Client: The target is thiamine-phosphate synthase from Gammaproteobacteria.

Target sequence: MKLRGLYAITDSQLLDGGRLLPYVEAALKGGARLLQYRDKSTDASRRLREAEALRELCARYGATLLINDDAELAARLGVSVHLGQTDGSLAAARALLGRDAVIGGTCHASLDLAEQAIAEGASYVAFGRFFNSQTKPGAPAASVELLEQAKARFNVPRVAIGGVTLDNAPELIARGADMIAVIHALFAADSPAEVEQRARAFSQLFETR

Starting binder sequence: DSLEEEMERHIRELRERKYNYSDSLMEMVYERMVERGHSEELKERYLKAFEAVKRRKAAGGDPPSQ

Co-folded model of the target and the binder:
Amino acid sequence: MKLRGLYAITDSQLLDGGRLLPYVEAALKGGARLLQYRDKSTDASRRLREAEALRELCARYGATLLINDDAELAARLGVSVHLGQTDGSLAAARALLGRDAVIGGTCHASLDLAEQAIAEGASYVAFGRFFNSQTKPGAPAASVELLEQAKARFNVPRVAIGGVTLDNAPELIARGADMIAVIHALFAADSPAEVEQRARAFSQLFETR
Amino acid sequence: DSLEEEMERHIRELRERKYNYSDSLMEMVYERMVERGHSEELKERYLKAFEAVKRRKAAGGDPPSQ
């Protein structure tokens, strides 16, 4: 299964001050298999430059780059995309990006949203929030039983997101997560070496099954 | 599952006004349909849906054409 392992997600506040490329490279060295470029700014030139640089990094390490929210940017760069419920249709993204692109859909805590995303061409479905998150507090908690239910109903890979740490990730994986998506527990670090150590620890959770 | 099935779904969504797509995105989709060798029938149906979206956007100040 290609879509399995550590799914790193960028945050512009955590990765400011020149940290983006060194910290992402460290995460890739530590074994991250997917990287989502997540930048909520309106600076289109900077977003393009950063995404181009991340594309080169991800290609060097054999990792999949996904753009958050923006299928046009993904198409311009020839990479993959992750879409939330209000970010345009998964079918349009598939039509634009082609047969081989990885397209992810946010499904919150709903099997119905997951079923719809799969029918519309998603490569994976993302569930959350499972735990309180330092990145986005206040969202309702998804239960880990949701992962077992999705595994029983669907064949596509499952991403677990929202408050994921080294302590709670093993249960998510055991209950059916194919990928764990991490922001703060990975990138809120004092150095690239620390990011690499954290990424390696997350990645090793998938080696034992 | 096929790329054609996903294109049909996208065309239906355009007609149902589910999302507000940019002209740039819709032009890129058409370019990809040509590049991938989609049928002339499917490309024509896509262009009709695209033109309908453009007319809806223009209608903010003008009535739709006959």

Consultant: All structures and binding effects discussed here are computed predictions, not measurements.

Client: What does R36V do to the starting binder?

Consultant: R36, in the binder's second helix, hydrogen-bonds to the backbone of target A95 and L96. With valine, predicted binding is weaker, and the binder cannot be placed reliably. Valine probably lacks the reach and donor groups to hold that backbone. The starting design remains the template, the best design so far and the basis for the next variant.

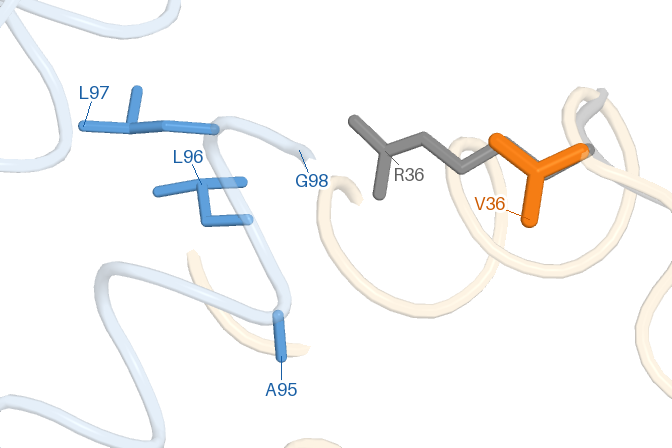
R36V laid onto the earlier pose, with the old side chain gray, the new one orange and target A95, L96, L97 and G98 blue. In every panel, a dashed line is a polar contact in that particular model; only those that persist from model to model count as bonds in the text.

Client: What about E6A, in the first helix?

Consultant: E6 lies against target R94 and E120. Alanine is predicted to strengthen binding greatly. It keeps the R94 contact and leaves E120, while binder L3 gains target R99 and binder L25 loses target L96. Removing a long, acidic side chain beside another acid plausibly relieves repulsion and crowding. This variant becomes the template.

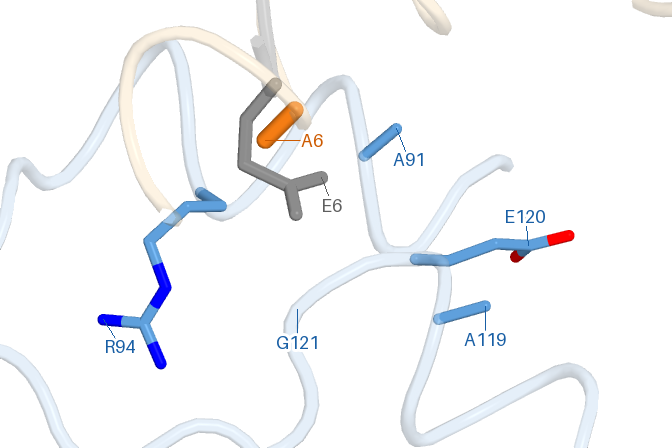
E6A beside target A91, R94 and E120.

Client: How do L3V and L25F fare together?

Consultant: L3, in the first helix, touches target R94, G98 and R99; L25, in the second, touches target E72. The pair is expected to help, and both are carried forward. V3 keeps G98 and R99, and F25 rests on target A92 and L96. Binder Y21 gains a hydrogen bond to the backbone of target S89, though binder K18 loses a salt bridge to target E120 and binder M28 leaves L96. The ring may cover the nonpolar patch better, but neither substitution can be credited alone.

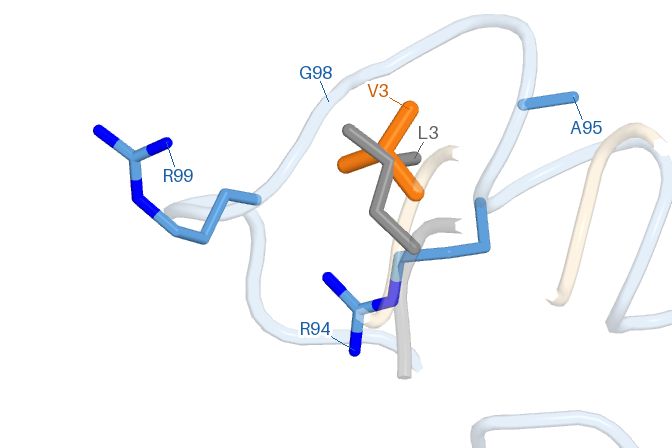
L3V near target R94, G98 and R99.

Client: And A6E with S24E?

Consultant: A6 sits against target A91 and R94, and S24, early in the second helix, hydrogen-bonds to target E72. The modelled interaction gets much weaker. E6 adds contact with target E120, and E24 replaces the hydrogen bond with a negative charge near E72. Repulsion at either site could be responsible.

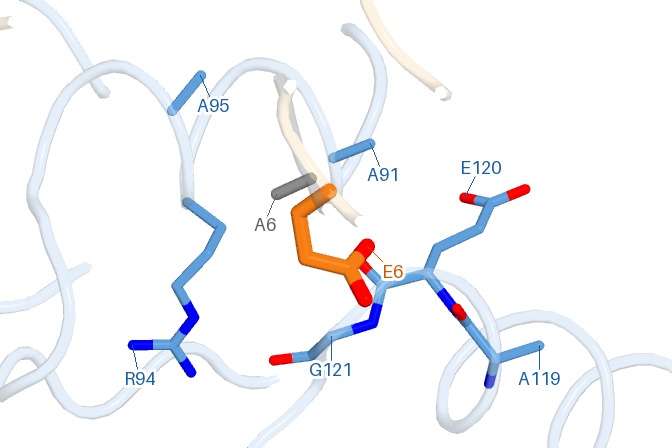
A6E with target A91, R94 and E120.

Client: What happens with V3D?

Consultant: V3 touches G98 and R99 in a target loop. Aspartate is predicted to be neutral, so the template keeps valine. D3 loses G98 but stays against R99 and hydrogen-bonds to its backbone, while binder F25 picks up target E72. The gains and losses may cancel.

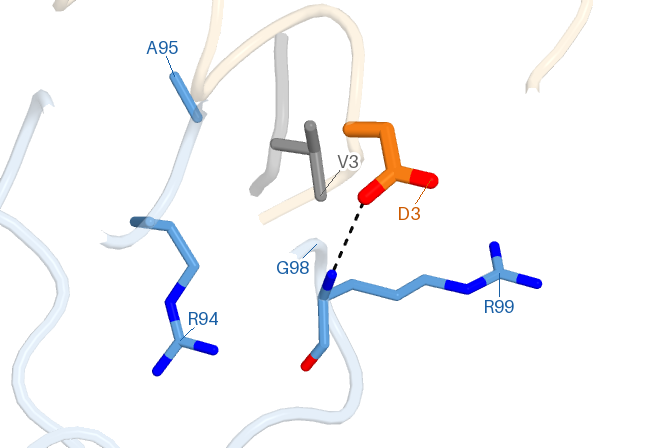
V3D next to target G98 and R99.

Client: How does R36I compare with the template?

Consultant: The arginine bonds to the backbone of target A95 and L96, and replacing it is expected to hurt. Isoleucine only grazes A95, and binder R32 also loses its hydrogen bond to the backbone of target A75. Carbonyls near the end of a helix are often free to accept hydrogen bonds, which may explain why arginine suits this spot better than a branched hydrocarbon.

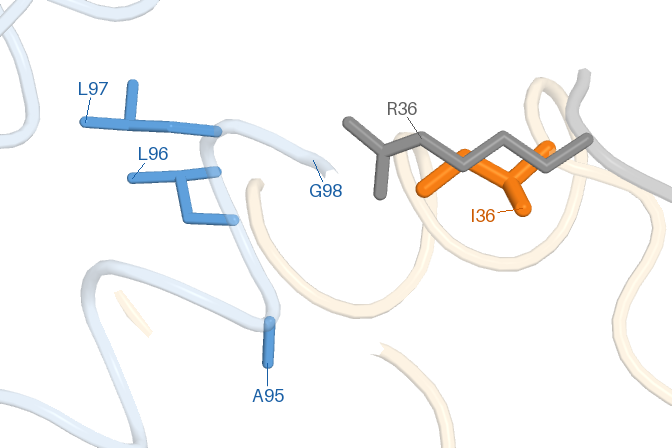
R36I by target A95 and L96.

Client: Suppose A6L is combined with E13Q?

Consultant: A6 contacts target A91 and R94. E13, further along the first helix, hydrogen-bonds to target S89 but lies near the like charge of target E120. Predicted binding is weaker for this variant. Q13 bonds to both S89 and E120, which looks favorable, and L6 extends to target E120 and G121. Leucine may be too bulky for this close approach, although the contacts alone do not explain the result.

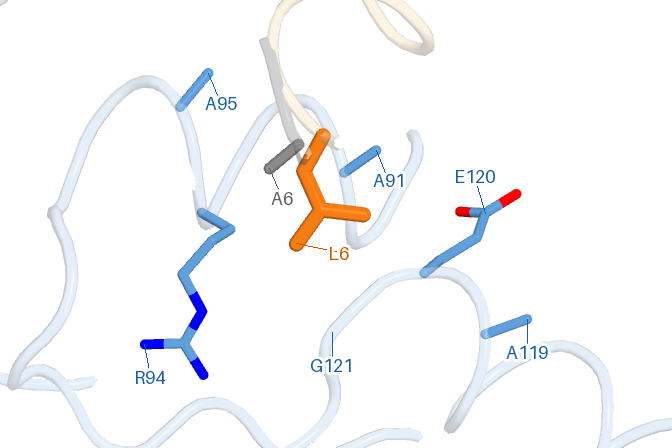
A6L among target A91, R94, E120 and G121.

Client: What is predicted for Y21F plus R32G?

Consultant: Y21, in the binder's connecting loop, lies on target G88 and A92 and hydrogen-bonds to the side chain and backbone of target S89. R32, in the second helix, bonds to the backbone of target A75 and touches target L96. The pair is predicted to be strongly deleterious, and no dependable pose emerges. Phenylalanine lacks the hydroxyl, and glycine removes a side chain while possibly loosening the helix; any of these could contribute.

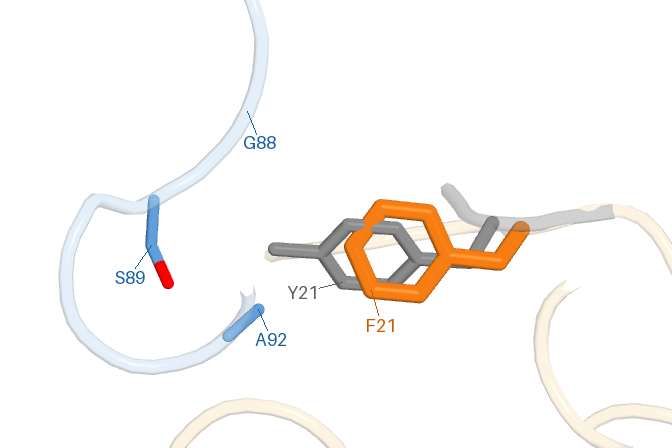
Y21F laid onto the earlier pose, with target G88, S89 and A92.

Client: And Y19E, in the same loop?

Consultant: Y19 rests against target G88 and S89. Predicted binding is essentially unchanged, and the template stays as it is. Glutamate retains only the G88 contact, suggesting that this ring contributes little.

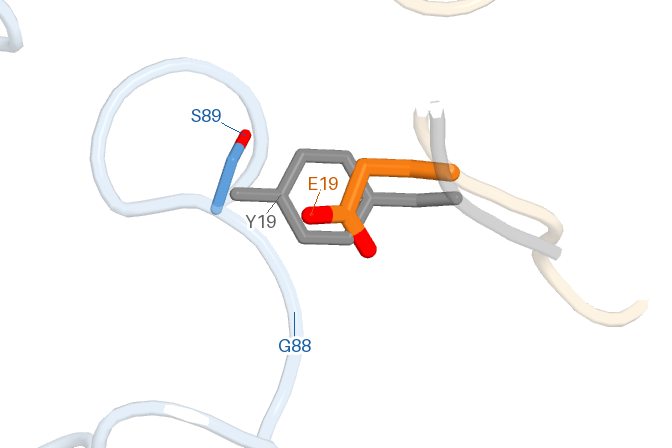
Y19E alongside target G88 and S89.

Client: What does M28N do?

Consultant: M28, in the second helix, lies across target E72, A75 and R76. Asparagine is predicted to weaken binding. It makes only glancing contact with target E72 and L96, although binder F25 gains contact with E72. The shorter, polar side chain probably cannot cover the target helix as methionine does.

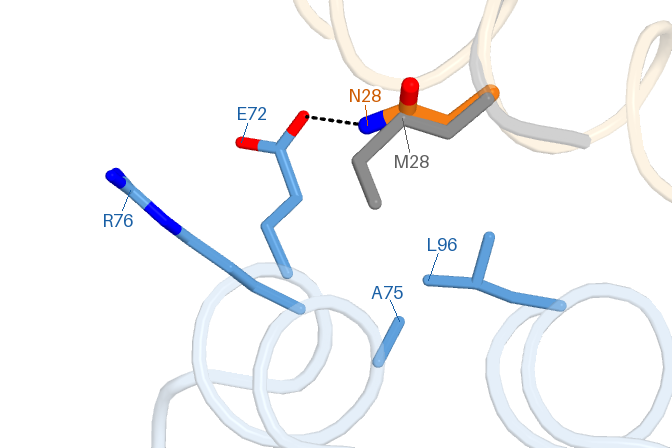
M28N facing target E72, A75, R76 and L96.

Client: How about E13L together with R32Y?

Consultant: E13 hydrogen-bonds to target S89, while R32 holds the backbone of target A75 and leans on target L96. Predicted binding is far weaker. The pose is too uncertain to assign new contacts. Leucine cannot make the glutamate's hydrogen bond and tyrosine is a poor mimic of arginine, so lost polar anchoring is a likely cause, with each substitution's share unknown.

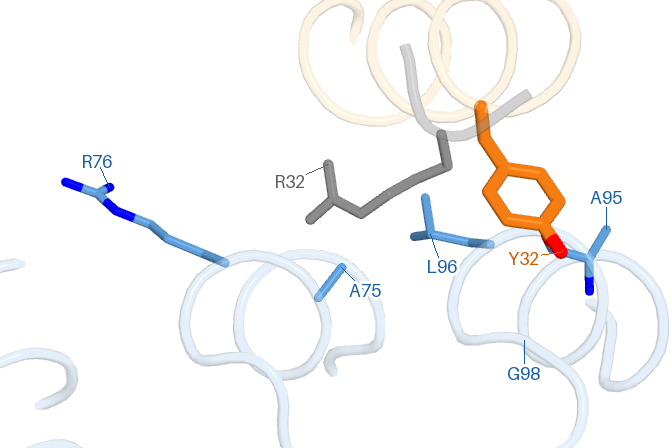
R32Y near target A75, R76 and L96.

Client: And R32V by itself?

Consultant: It replaces the same arginine, which meets target A75 and L96, and the modelled interaction gets weaker. Valine merely brushes target A95 and L96 and has no bond to A75. With no other substitution involved, this suggests that the arginine's length and hydrogen bonding matter in their own right.

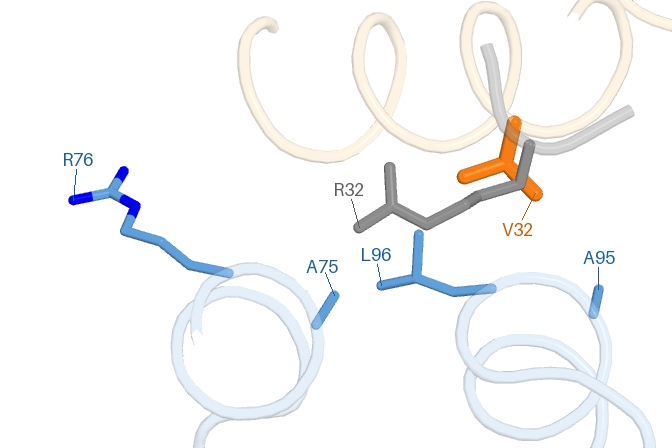
R32V with target A75, A95 and L96.

Client: What comes of V3L with S24Y?

Consultant: V3 contacts target G98 and R99, and S24 bonds to target E72. Together the substitutions are expected to hurt. L3 adds target R94, but Y24 scarcely reaches target E72 and R76, and binder Y21 loses its bond to the side chain of target S89. The missing hydrogen bonds offer a plausible reason, though leucine may share the cost.

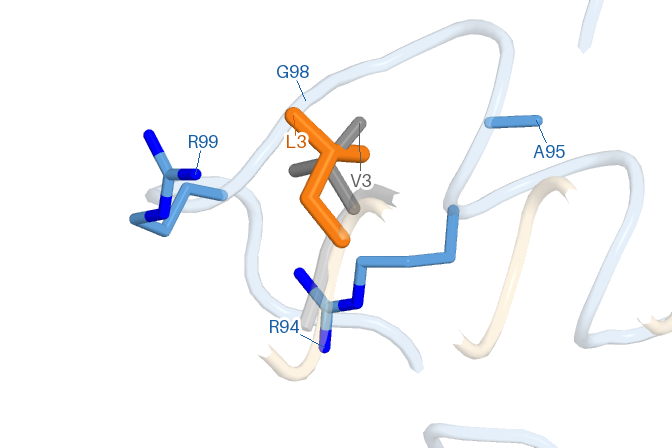
V3L beside target R94, G98 and R99.

Client: What about D1M and M7V?

Consultant: D1, at the binder's amino terminus, has no steady target contact, and M7, in the first helix, touches target A95. This variant is predicted to be beneficial and becomes the template. M1 lies against target E120 and V7 keeps A95, while binder A6 gains A95 and binder F25 gains target E72. Removing an acid near E120 could help, as could a smaller residue at position 7 letting the helix settle closer.

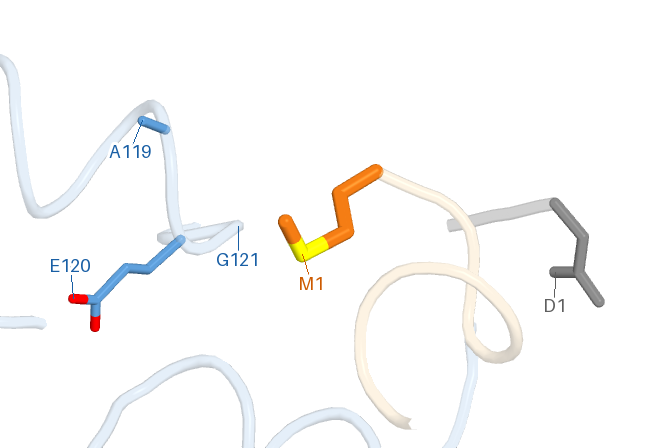
D1M, with the old binder laid onto the new pose, near target A119, E120 and G121.

Client: How does V29A with R36E fare?

Consultant: V29, in the second helix, touches target L96, and R36 bonds to the backbone of target A95 and L96. The combination is predicted to weaken binding. A29 still touches L96, while E36 shifts to target G98 and R99 and bonds to the R99 backbone. Glutamate cannot donate arginine's hydrogen bonds, a reason consistent with the other position 36 variants, but the smaller alanine may also matter.

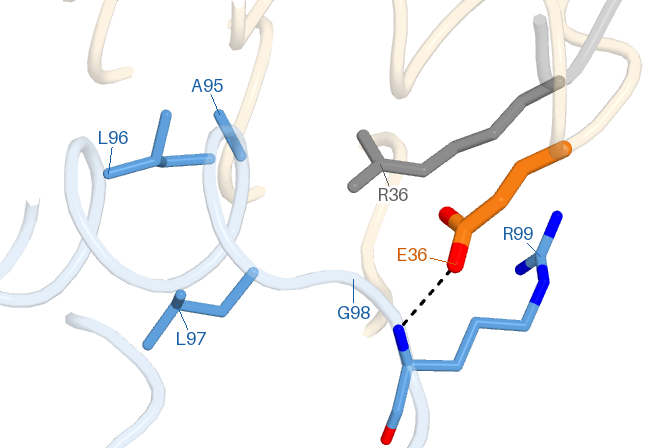
R36E with target A95, L96, G98 and R99.

Client: And M1G?

Consultant: M1 rests on target E120. Glycine is predicted to be neutral, so methionine stays. G1 has no steady contact, and binder F25 loses target E72. The earlier gain therefore probably owes more to removing aspartate, or to M7V, than to the methionine side chain.

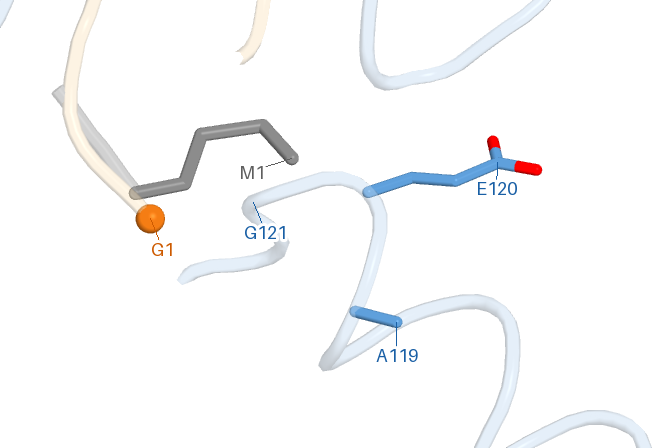
M1G by target A119, E120 and G121.

Client: What do R9Q and F25I do together?

Consultant: R9, in the first helix, touches target A91 and forms a salt bridge with target E120; F25 spans target E72, A92 and L96. The modelled interaction gets weaker. Q9 keeps only A91 and I25 only E72, and binder S22 loses its hydrogen bond to E72. Losing the charge pair, the nonpolar coverage or both could account for it.

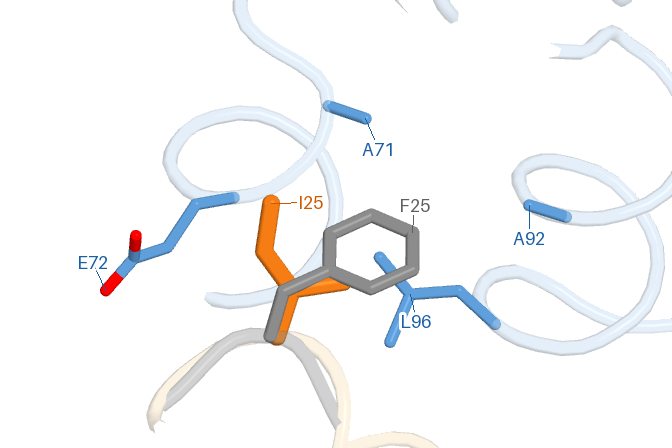
F25I facing target E72, A92 and L96.

Client: And A6E with F25L?

Consultant: A6 fits against target A91, R94 and A95, and F25 against target E72, A92 and L96. This variant is expected to hurt considerably. E6 loses A95, and L25 leaves A92 and L96, keeping E72 and bonding to it through its own backbone. Binder K18 regains its salt bridge to target E120, while binder M1 leaves that residue. E6 does not touch E120 here, so size may matter as well as charge, and the lost ring may add to the cost.

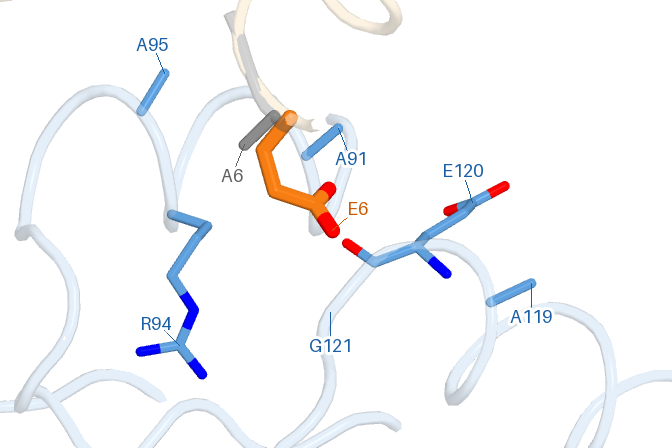
A6E near target A91, R94, A95 and E120.

Client: Which design ranks best overall?

Consultant: It is the template carrying D1M, L3V, E6A, M7V and L25F. Its predicted binding is much stronger than the starting design's, and its interface is modelled with confidence.

Final sequence: MSVEEAVERHIRELRERKYNYSDSFMEMVYERMVERGHSEELKERYLKAFEAVKRRKAAGGDPPSQ

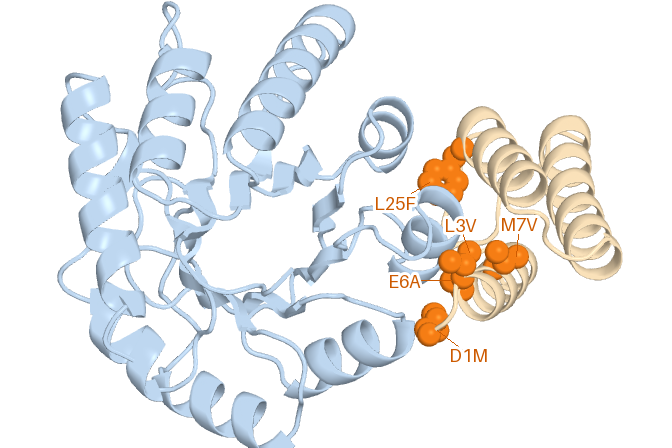
The whole final complex, with the target pale blue, the binder pale orange and side chains that differ from the start as orange spheres.

Client: So what does this target want from a binder?

Consultant: The predictions favor a close, nonpolar fit along the target helix bearing A91, A92, A95 and L96. The clearest preference is for a small, uncharged alanine at binder position 6. Methionine at 28 suits the neighboring target helix. Phenylalanine at 25 and valine at 7 also appear favorable, though the evidence comes only from paired substitutions.

Around that core, the predictions favor arginines at binder positions 32 and 36, long enough to donate hydrogen bonds to the target backbone. With less certainty, they support keeping binder Y21 at target S89, binder S24 at target E72, and binder R9 at target E120. Binder positions 1, 3 and 19 seem more forgiving.

They argue against glutamate at binder position 6, and probably against bulk there or an acidic or large residue at 24. Shortening the side chains at 28, 32 or 36 is also expected to weaken binding.